Our target is a DUF3617 domain-containing protein from Sphingomonadales.

Target sequence: MRSLLLRAALGLGIGLAATAAASPETARDLSALSALDSGRWQIRDLDSGASQTLCVGDRRVLMQIRHGAAQCEWTVIRNEARQSTITYSCPNGSGRTAMRLETPRLAQIDSQGVLNGIPYGMRAEARRTGACR

Starting nanobody, numbered sequentially along the chain: QVQLQESGGGLVQAGGSLRLSCAASGSVSNIDYMGWYRQAPGKEREFVAGILIGFFGFYADSVKGRFTISRDNDTVYLQMNSLKPEDTAVYYCAAWKFRTTPTGRALAYWGQGTQVTVSS

Predicted starting complex, target first:
Amino acid sequence: MRSLLLRAALGLGIGLAATAAASPETARDLSALSALDSGRWQIRDLDSGASQTLCVGDRRVLMQIRHGAAQCEWTVIRNEARQSTITYSCPNGSGRTAMRLETPRLAQIDSQGVLNGIPYGMRAEARRTGACR
Amino acid sequence: QVQLQESGGGLVQAGGSLRLSCAASGSVSNIDYMGWYRQAPGKEREFVAGILIGFFGFYADSVKGRFTISRDNDTVYLQMNSLKPEDTAVYYCAAWKFRTTPTGRALAYWGQGTQVTVSS
């Protein structure tokens, strides 16, 4: 029993934890998205005039607003200082978002996709309005 | 108004292929999306595939890798390969306009449907 435990411990301690698996979160960091301030954001749909409020800690929520906190797989199309574009595949649908950074507290969002079988198109202004809570 | 006409349905053996077509006519210059939906007997209508103008196609998980959606002007196609009996349904073409009024309300248009039957 003790020799098997030693081999299992050695197997756990080697390389697997240190290698490629640690990179996926940092590989999803987009330059324009990282420049945005955290906090309370108002998202205003430019076509309908409707607004919603989000508490943004993880800026990535701004790239998939219609899909919320769903676990989506991203493909980065464009990663520039003031412009980020991705496509995403989620359990409830897929889409794409282009985000253009104007200031750390102001961004333009263009999203199109399908959610639960229904297509959507959204152009929105995202503006930080204060602290969360 | 937008009118949608499906064609290309029929009877095919499992493993076979069909190509559906949907021609849009009328006020077509501002269509933003066209897609395919299907309804089997006793089931709700479900999404199959869709295409946003100028972008890639989107697919339901059950058809990924077997079906391909494409668009040529005002006609959308659904190439259906490796057909299975569970693909048997009435297939509907649909089109959406996202910004057709001052309020920005989306409008959807539906075709009459075409039957696809896959025999084992």

Every structure and every effect on binding here is computed, and none is measured.

In the first round, the F98G/G104F variant of the binder loses much of its predicted affinity. In our template, the best design so far, Phe98 of CDR3 lies against the target's Pro119, Tyr120 and Gly121, while binder Gly104 has no lasting contact. The variant cannot be placed reliably, so either the missing ring or the added one could be responsible.

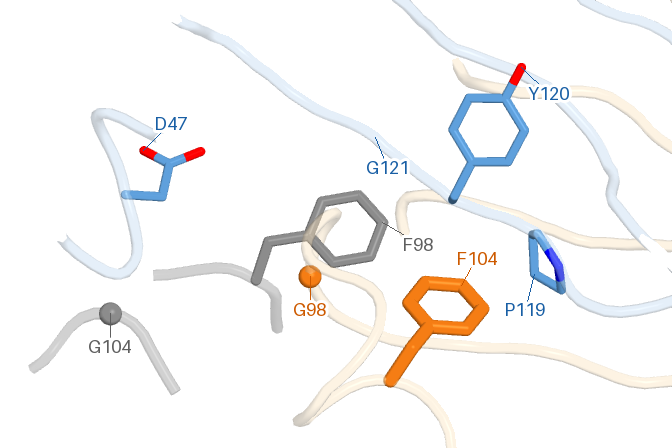
F98G and G104F near target Asp47, Pro119, Tyr120 and Gly121, with old side chains gray, new ones orange and target residues blue. Here and below, any dashes link polar atoms that lie close in one sampled model; only those that persist from model to model count as bonds in the text.

P102A with G104D seems to leave predicted affinity about intact. Binder Pro102 only grazes the target's Asp47, and neither new side chain finds a steady partner. Binder Phe98 adds a contact with target Gln112, without evident benefit. This stretch of CDR3 looks peripheral, and we keep the template.

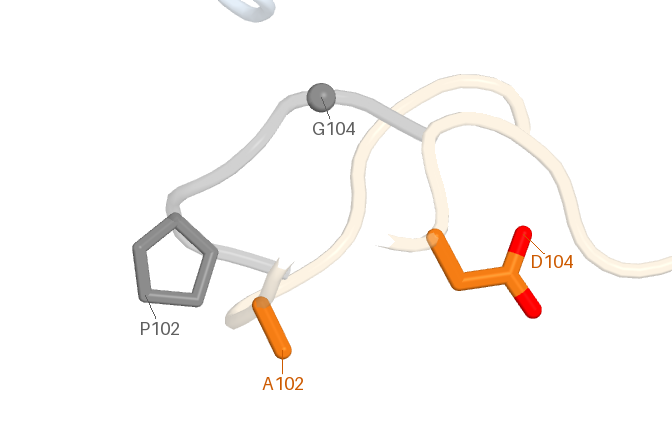
P102A and G104D, with the old binder overlaid on the new pose and no target residue close enough to draw.

The modeled complex suggests that F55R with F58Y greatly loosens binding. In the template's CDR2, Phe55 rests on target Arg96, and Phe58 covers target Ser94, Gly95 and Val114. The variant docks differently: Arg55 hydrogen-bonds to the target's Thr75, Thr87 and Glu73 backbone, and Tyr58 moves to target Asn92. An arginine facing Arg96 may be unwelcome, and the new hydrogen bonds do not make up for the change.

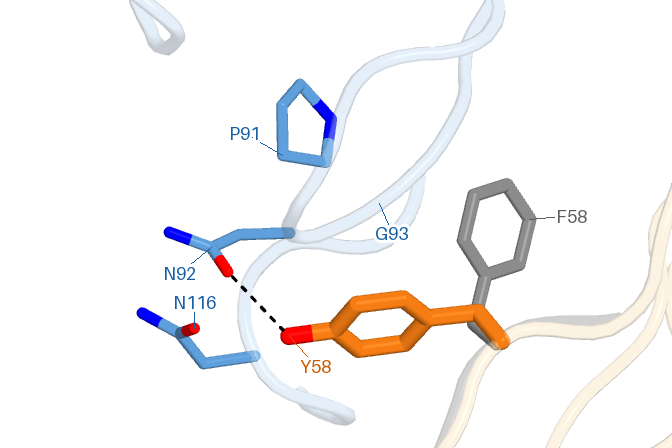
F58Y near target Pro91, Asn92, Gly93 and Asn116, with the old binder overlaid on the new pose.

The predicted affinity conferred by R99L, P102I and T103S trails the template's by a wide margin. Binder Arg99 sits near the target's Arg123, so removing its charge might ease a repulsion. But Leu99 holds on to nothing, Ile102 and Ser103 only brush the target, and the pose shifts. Removing that charge is apparently not enough in this combination.

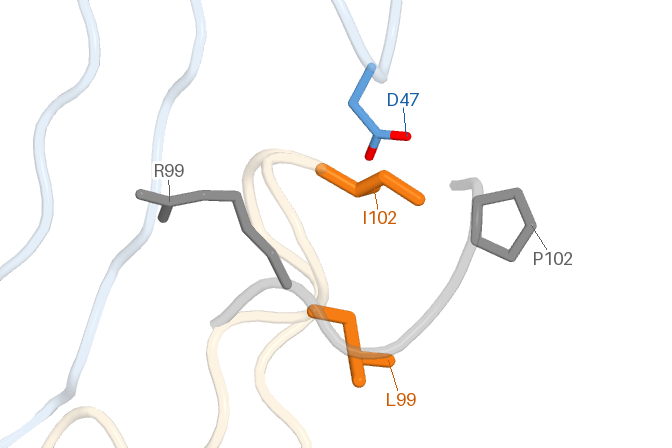
R99L and P102I near target Asp47, with the old binder overlaid on the new pose.

With F55G, R99I and A106Y introduced, the computed affinity falls. In a different pose, the backbone of binder Ile99 hydrogen-bonds to target Gln112, and binder Tyr106 reaches target Pro119. Gly55, however, has no side chain to lay against the target's Arg96, which may outweigh those additions.

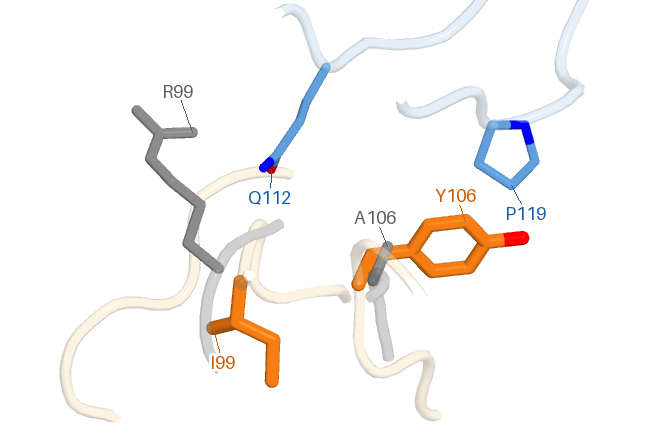
R99I and A106Y near target Gln112 and Pro119, with the old binder overlaid on the new pose.

The Y33K/F98L/R99Y variant suffers a large loss of predicted affinity. The template's Tyr33, in CDR1, lies over target Val114 and Pro119, and its Phe98 shares that proline. A charged lysine seems a poor match for such a nonpolar patch, but with three mutations and no trustworthy pose, we cannot assign blame.

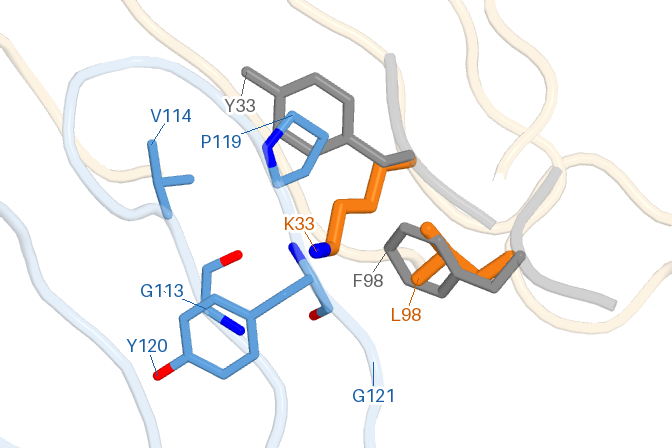
Y33K and F98L overlaid on the earlier pose, near target Val114, Pro119, Tyr120 and Gly121.

Y33M, F98R and R99I together seem to diminish predicted affinity sharply. Again the binder gives up two rings that flank the target's Pro119, and again no dependable complex emerges. Aromatic faces stack well on proline, and flexible methionine and arginine may not reproduce that fit.

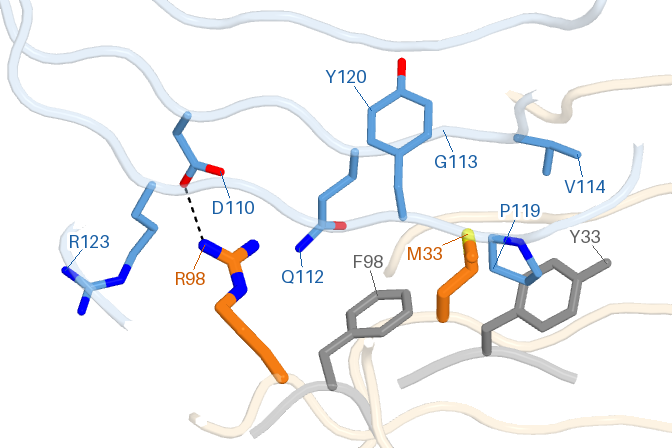
Y33M and F98R near target Gln112, Val114, Pro119, Tyr120 and Arg123.

Next come L52F, T100K and P102V, and the modeled complex suggests that they tighten binding. In the binder's CDR2, Leu52 reaches only target Gln112, whereas Phe52 spreads across Gln112, Gly113 and Tyr120. Glycine leaves the strand's backbone exposed, a good seat for a flat ring. Binder Lys100 just skims target Asp47, Val102 has no steady partner, and Tyr33 loses target Val114. Phe52 is the likeliest contributor, though it is not tested alone. All three mutations enter the template.

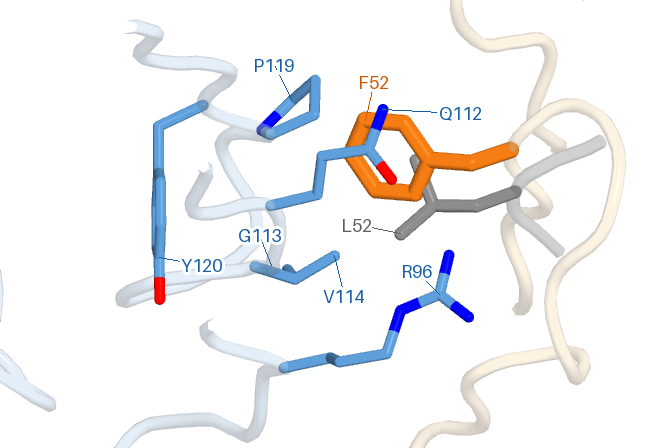
L52F near target Gln112, Gly113, Val114 and Tyr120.

The predicted affinity conferred by F56L and F58L exceeds that of this new template. Binder position 56 has no stable contact before or after. Binder Leu58 keeps the phenylalanine's contacts with target Ser94, Gly113 and Val114, and gives up Gly95. Leucine is a reasonable partner for valine, but the contacts do not explain the gain. We carry both mutations forward.

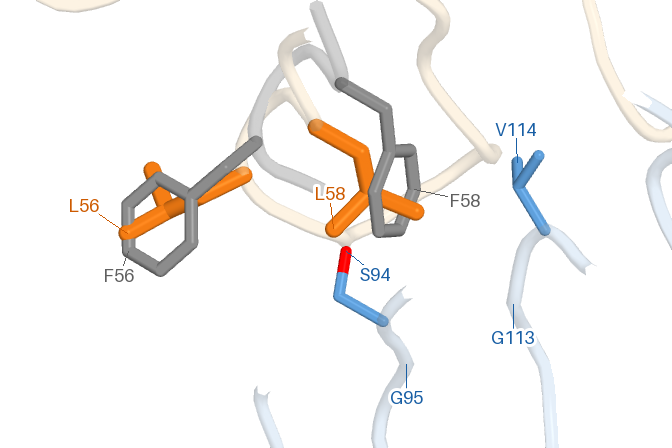
F56L and F58L, with target Ser94, Gly95, Gly113 and Val114.

With F52I and F55L introduced, the computed affinity drops steeply. Binder Ile52 still meets target Gln112 and Gly113 but no longer Tyr120, while binder Leu55 stays on target Arg96 and adds Gln112. The pair probably sacrifices two useful things: contact between aromatic rings, and a ring's attraction to arginine's positive charge.

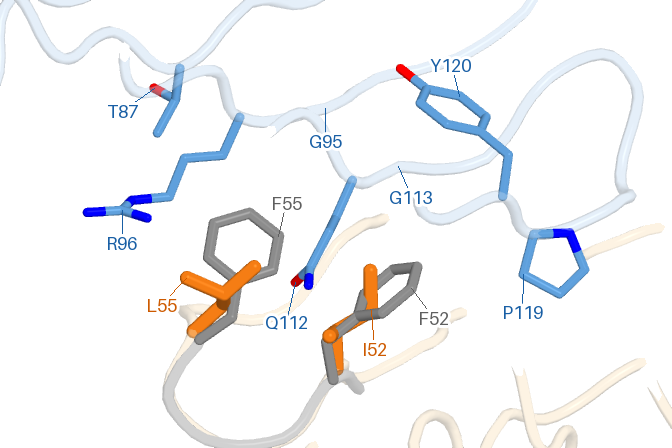
F52I and F55L near target Arg96, Gln112, Gly113 and Tyr120.

The Y33L/G104Q variant is predicted to lose a great deal of affinity. Where binder Tyr33 sits firmly on target Pro119, Leu33 makes only glancing contact with it and Val114. Binder Gln104 trades a faint touch on target Ser48 for one on Asp47. Elsewhere, binder Phe52 loses target Tyr120 and Arg99 loses target Asp47, although binder Asp61 gains a hydrogen bond to target Ser89. Being nonpolar may not suffice at position 33.

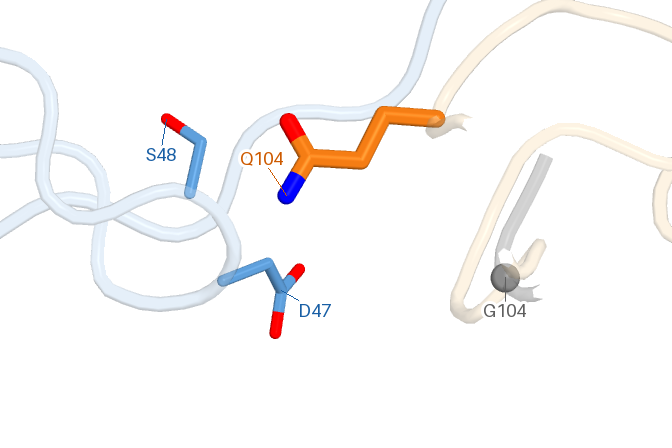
G104Q near target Asp47 and Ser48, with the old binder overlaid on the new pose.

Y33D, F52Y and F55Y seem to cut predicted affinity severely, and the binder finds no convincing placement. Aspartate would put a charge beside the target's Pro119, and the tyrosines would add hydroxyls to rings lying on target Gly113 and Arg96. Burying polar groups without partners is costly, which may be the trouble here.

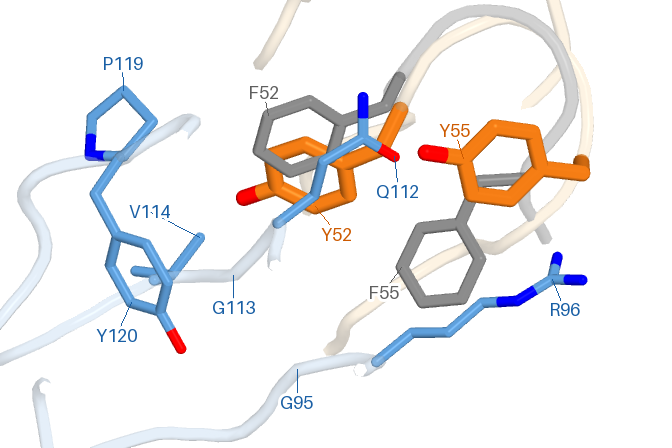
F52Y and F55Y overlaid on the earlier pose, near target Arg96, Gln112, Gly113 and Tyr120.

The modeled complex suggests that Y33W with F52L loosens binding considerably. Binder Trp33 keeps target Pro119, but Leu52 only brushes target Gln112 and Gly121, losing the phenylalanine's broad footprint. The pose shifts, and binder Phe55 slides from target Arg96 to Gln112 and Arg123. The larger ring at 33 evidently does not compensate, and may itself disturb the fit.

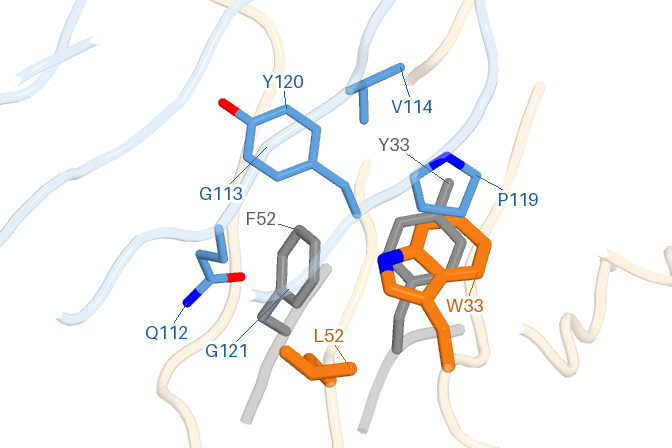
Y33W and F52L near target Gln112, Pro119, Tyr120 and Gly121.

The affinity conferred by F98I and R99Y is predicted to exceed the template's. Binder Ile98 retains target Pro119 while releasing Tyr120 and Gly121. Binder Tyr99 keeps the arginine's contacts with target Asp47 and Arg123, without the like charge next to Arg123. It also covers target Gly121 and hydrogen-bonds to Gln112, and binder Phe52 now reaches target Pro119. So position 98 need not be aromatic, at least beside Tyr99. R99Y also appeared in round six, which suggests that its companions caused that loss. Both mutations join the template.

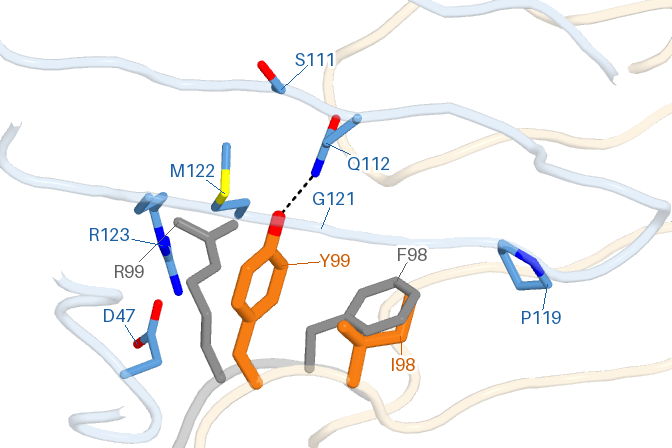
F98I and R99Y near target Asp47, Gln112, Pro119, Gly121 and Arg123.

With Y33G, F52I and Y99W introduced, the modeled affinity falls a long way. Binder Gly33 abandons target Val114 and Pro119, and Ile52 lets go of target Gln112 and Gly113. Binder Trp99 lies against target Asp47 and Ser48, without the hydrogen bond to Gln112. Three anchors change at once, and the shifted pose brings new contacts for binder Phe47 and Phe55 that do not appear to replace them.

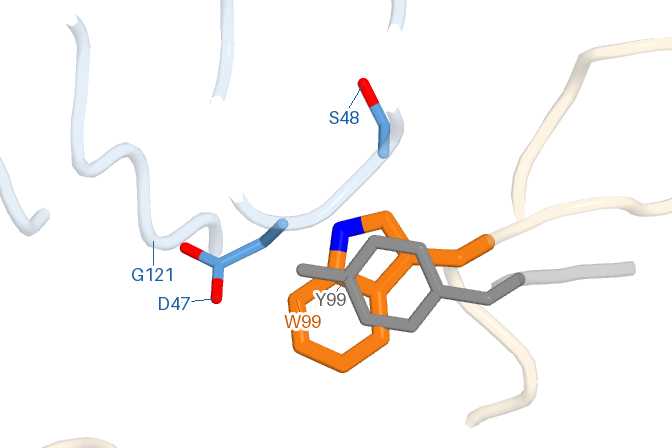
Y99W near target Asp47, Ser48 and Gly121, with the old binder overlaid on the new pose.

The F52R/L58N variant loses much of its predicted affinity and cannot be docked with any certainty. The template's Phe52 and Leu58 together cover the target's Gly113, along with neighboring Val114, Pro119 and Tyr120. Charged and polar replacements presumably suit this largely nonpolar surface poorly.

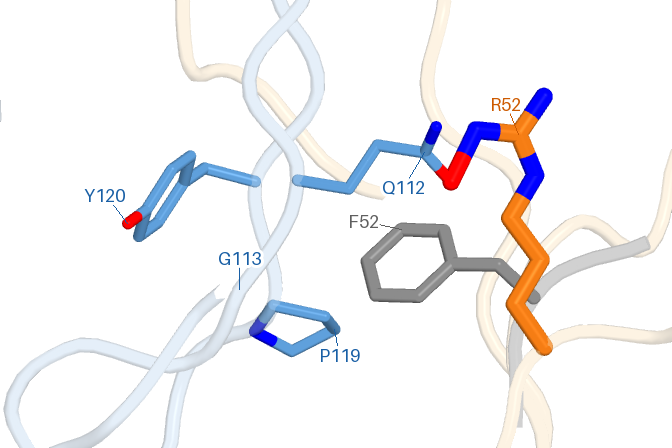
F52R near target Gln112, Gly113, Pro119 and Tyr120.

L58F with T101S seems to diminish predicted affinity. Binder Phe58 adds target Ser94 and Gly95 to the leucine's Gly113 and Val114, while position 101 stays out of steady contact. Binder Phe47 gains target Gly117, but Phe52 loses target Pro119, so the larger side chain may unsettle its neighbor. This agrees with round nine in favoring leucine, although neither round changes position 58 alone.

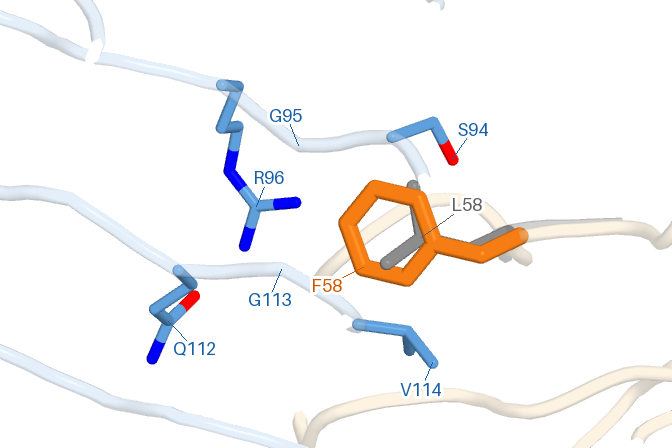
L58F near target Ser94, Gly95, Gly113 and Val114.

The modeling suggests that F52H with Y99I loosens binding drastically, leaving no reliable pose. Histidine is smaller and more polar than the binder's Phe52, which spans target Gln112 to Tyr120 across adjacent strands. Isoleucine lacks both the ring that Tyr99 lays against target Arg123 and a side chain able to hydrogen-bond. Either could account for the loss.

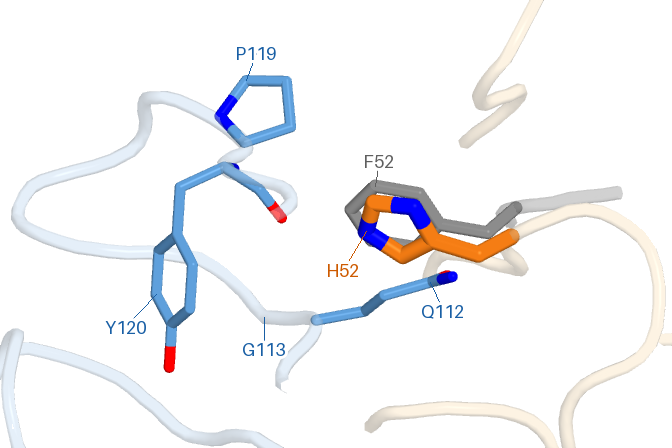
F52H near target Gln112, Gly113, Pro119 and Tyr120.

The best design overall is the template from round fourteen, carrying L52F, F56L, F58L, F98I, R99Y, T100K and P102V. It is predicted to bind far better than the starting nanobody, through a confidently modeled interface.

Final sequence: QVQLQESGGGLVQAGGSLRLSCAASGSVSNIDYMGWYRQAPGKEREFVAGIFIGFLGLYADSVKGRFTISRDNDTVYLQMNSLKPEDTAVYYCAAWKIYKTVTGRALAYWGQGTQVTVSS

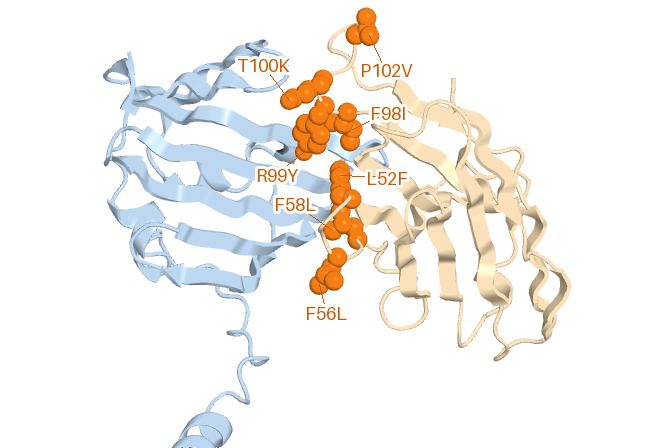
The final complex, with the target pale blue, the binder pale orange and side chains that differ from the start as orange spheres.

So what does this target want? The predictions favor nonpolar cover over its strands around Gly113, Val114, Pro119 and Tyr120. On the binder, Tyr33, Trp96 and Ile98 gather around the target's proline, Phe52 lies flat across the strands, and Leu58 and framework Phe47 meet the valine. They also favor two tyrosines that supply hydrogen bonds: framework Tyr37 to the target's Gly117 backbone, and Tyr99 to target Gln112, with its ring against target Arg123.

The predictions argue against charged or polar replacements at binder positions 33, 52 and 58, and against a positive charge at 99. Every variant that replaces Tyr33, Phe52 or Phe55 fares worse, although Phe55 is not among the final design's main contacts. Since mutations always come in groups, these preferences remain inferences. Binder positions 56 and 100 to 104 touch the target little and look more open to change.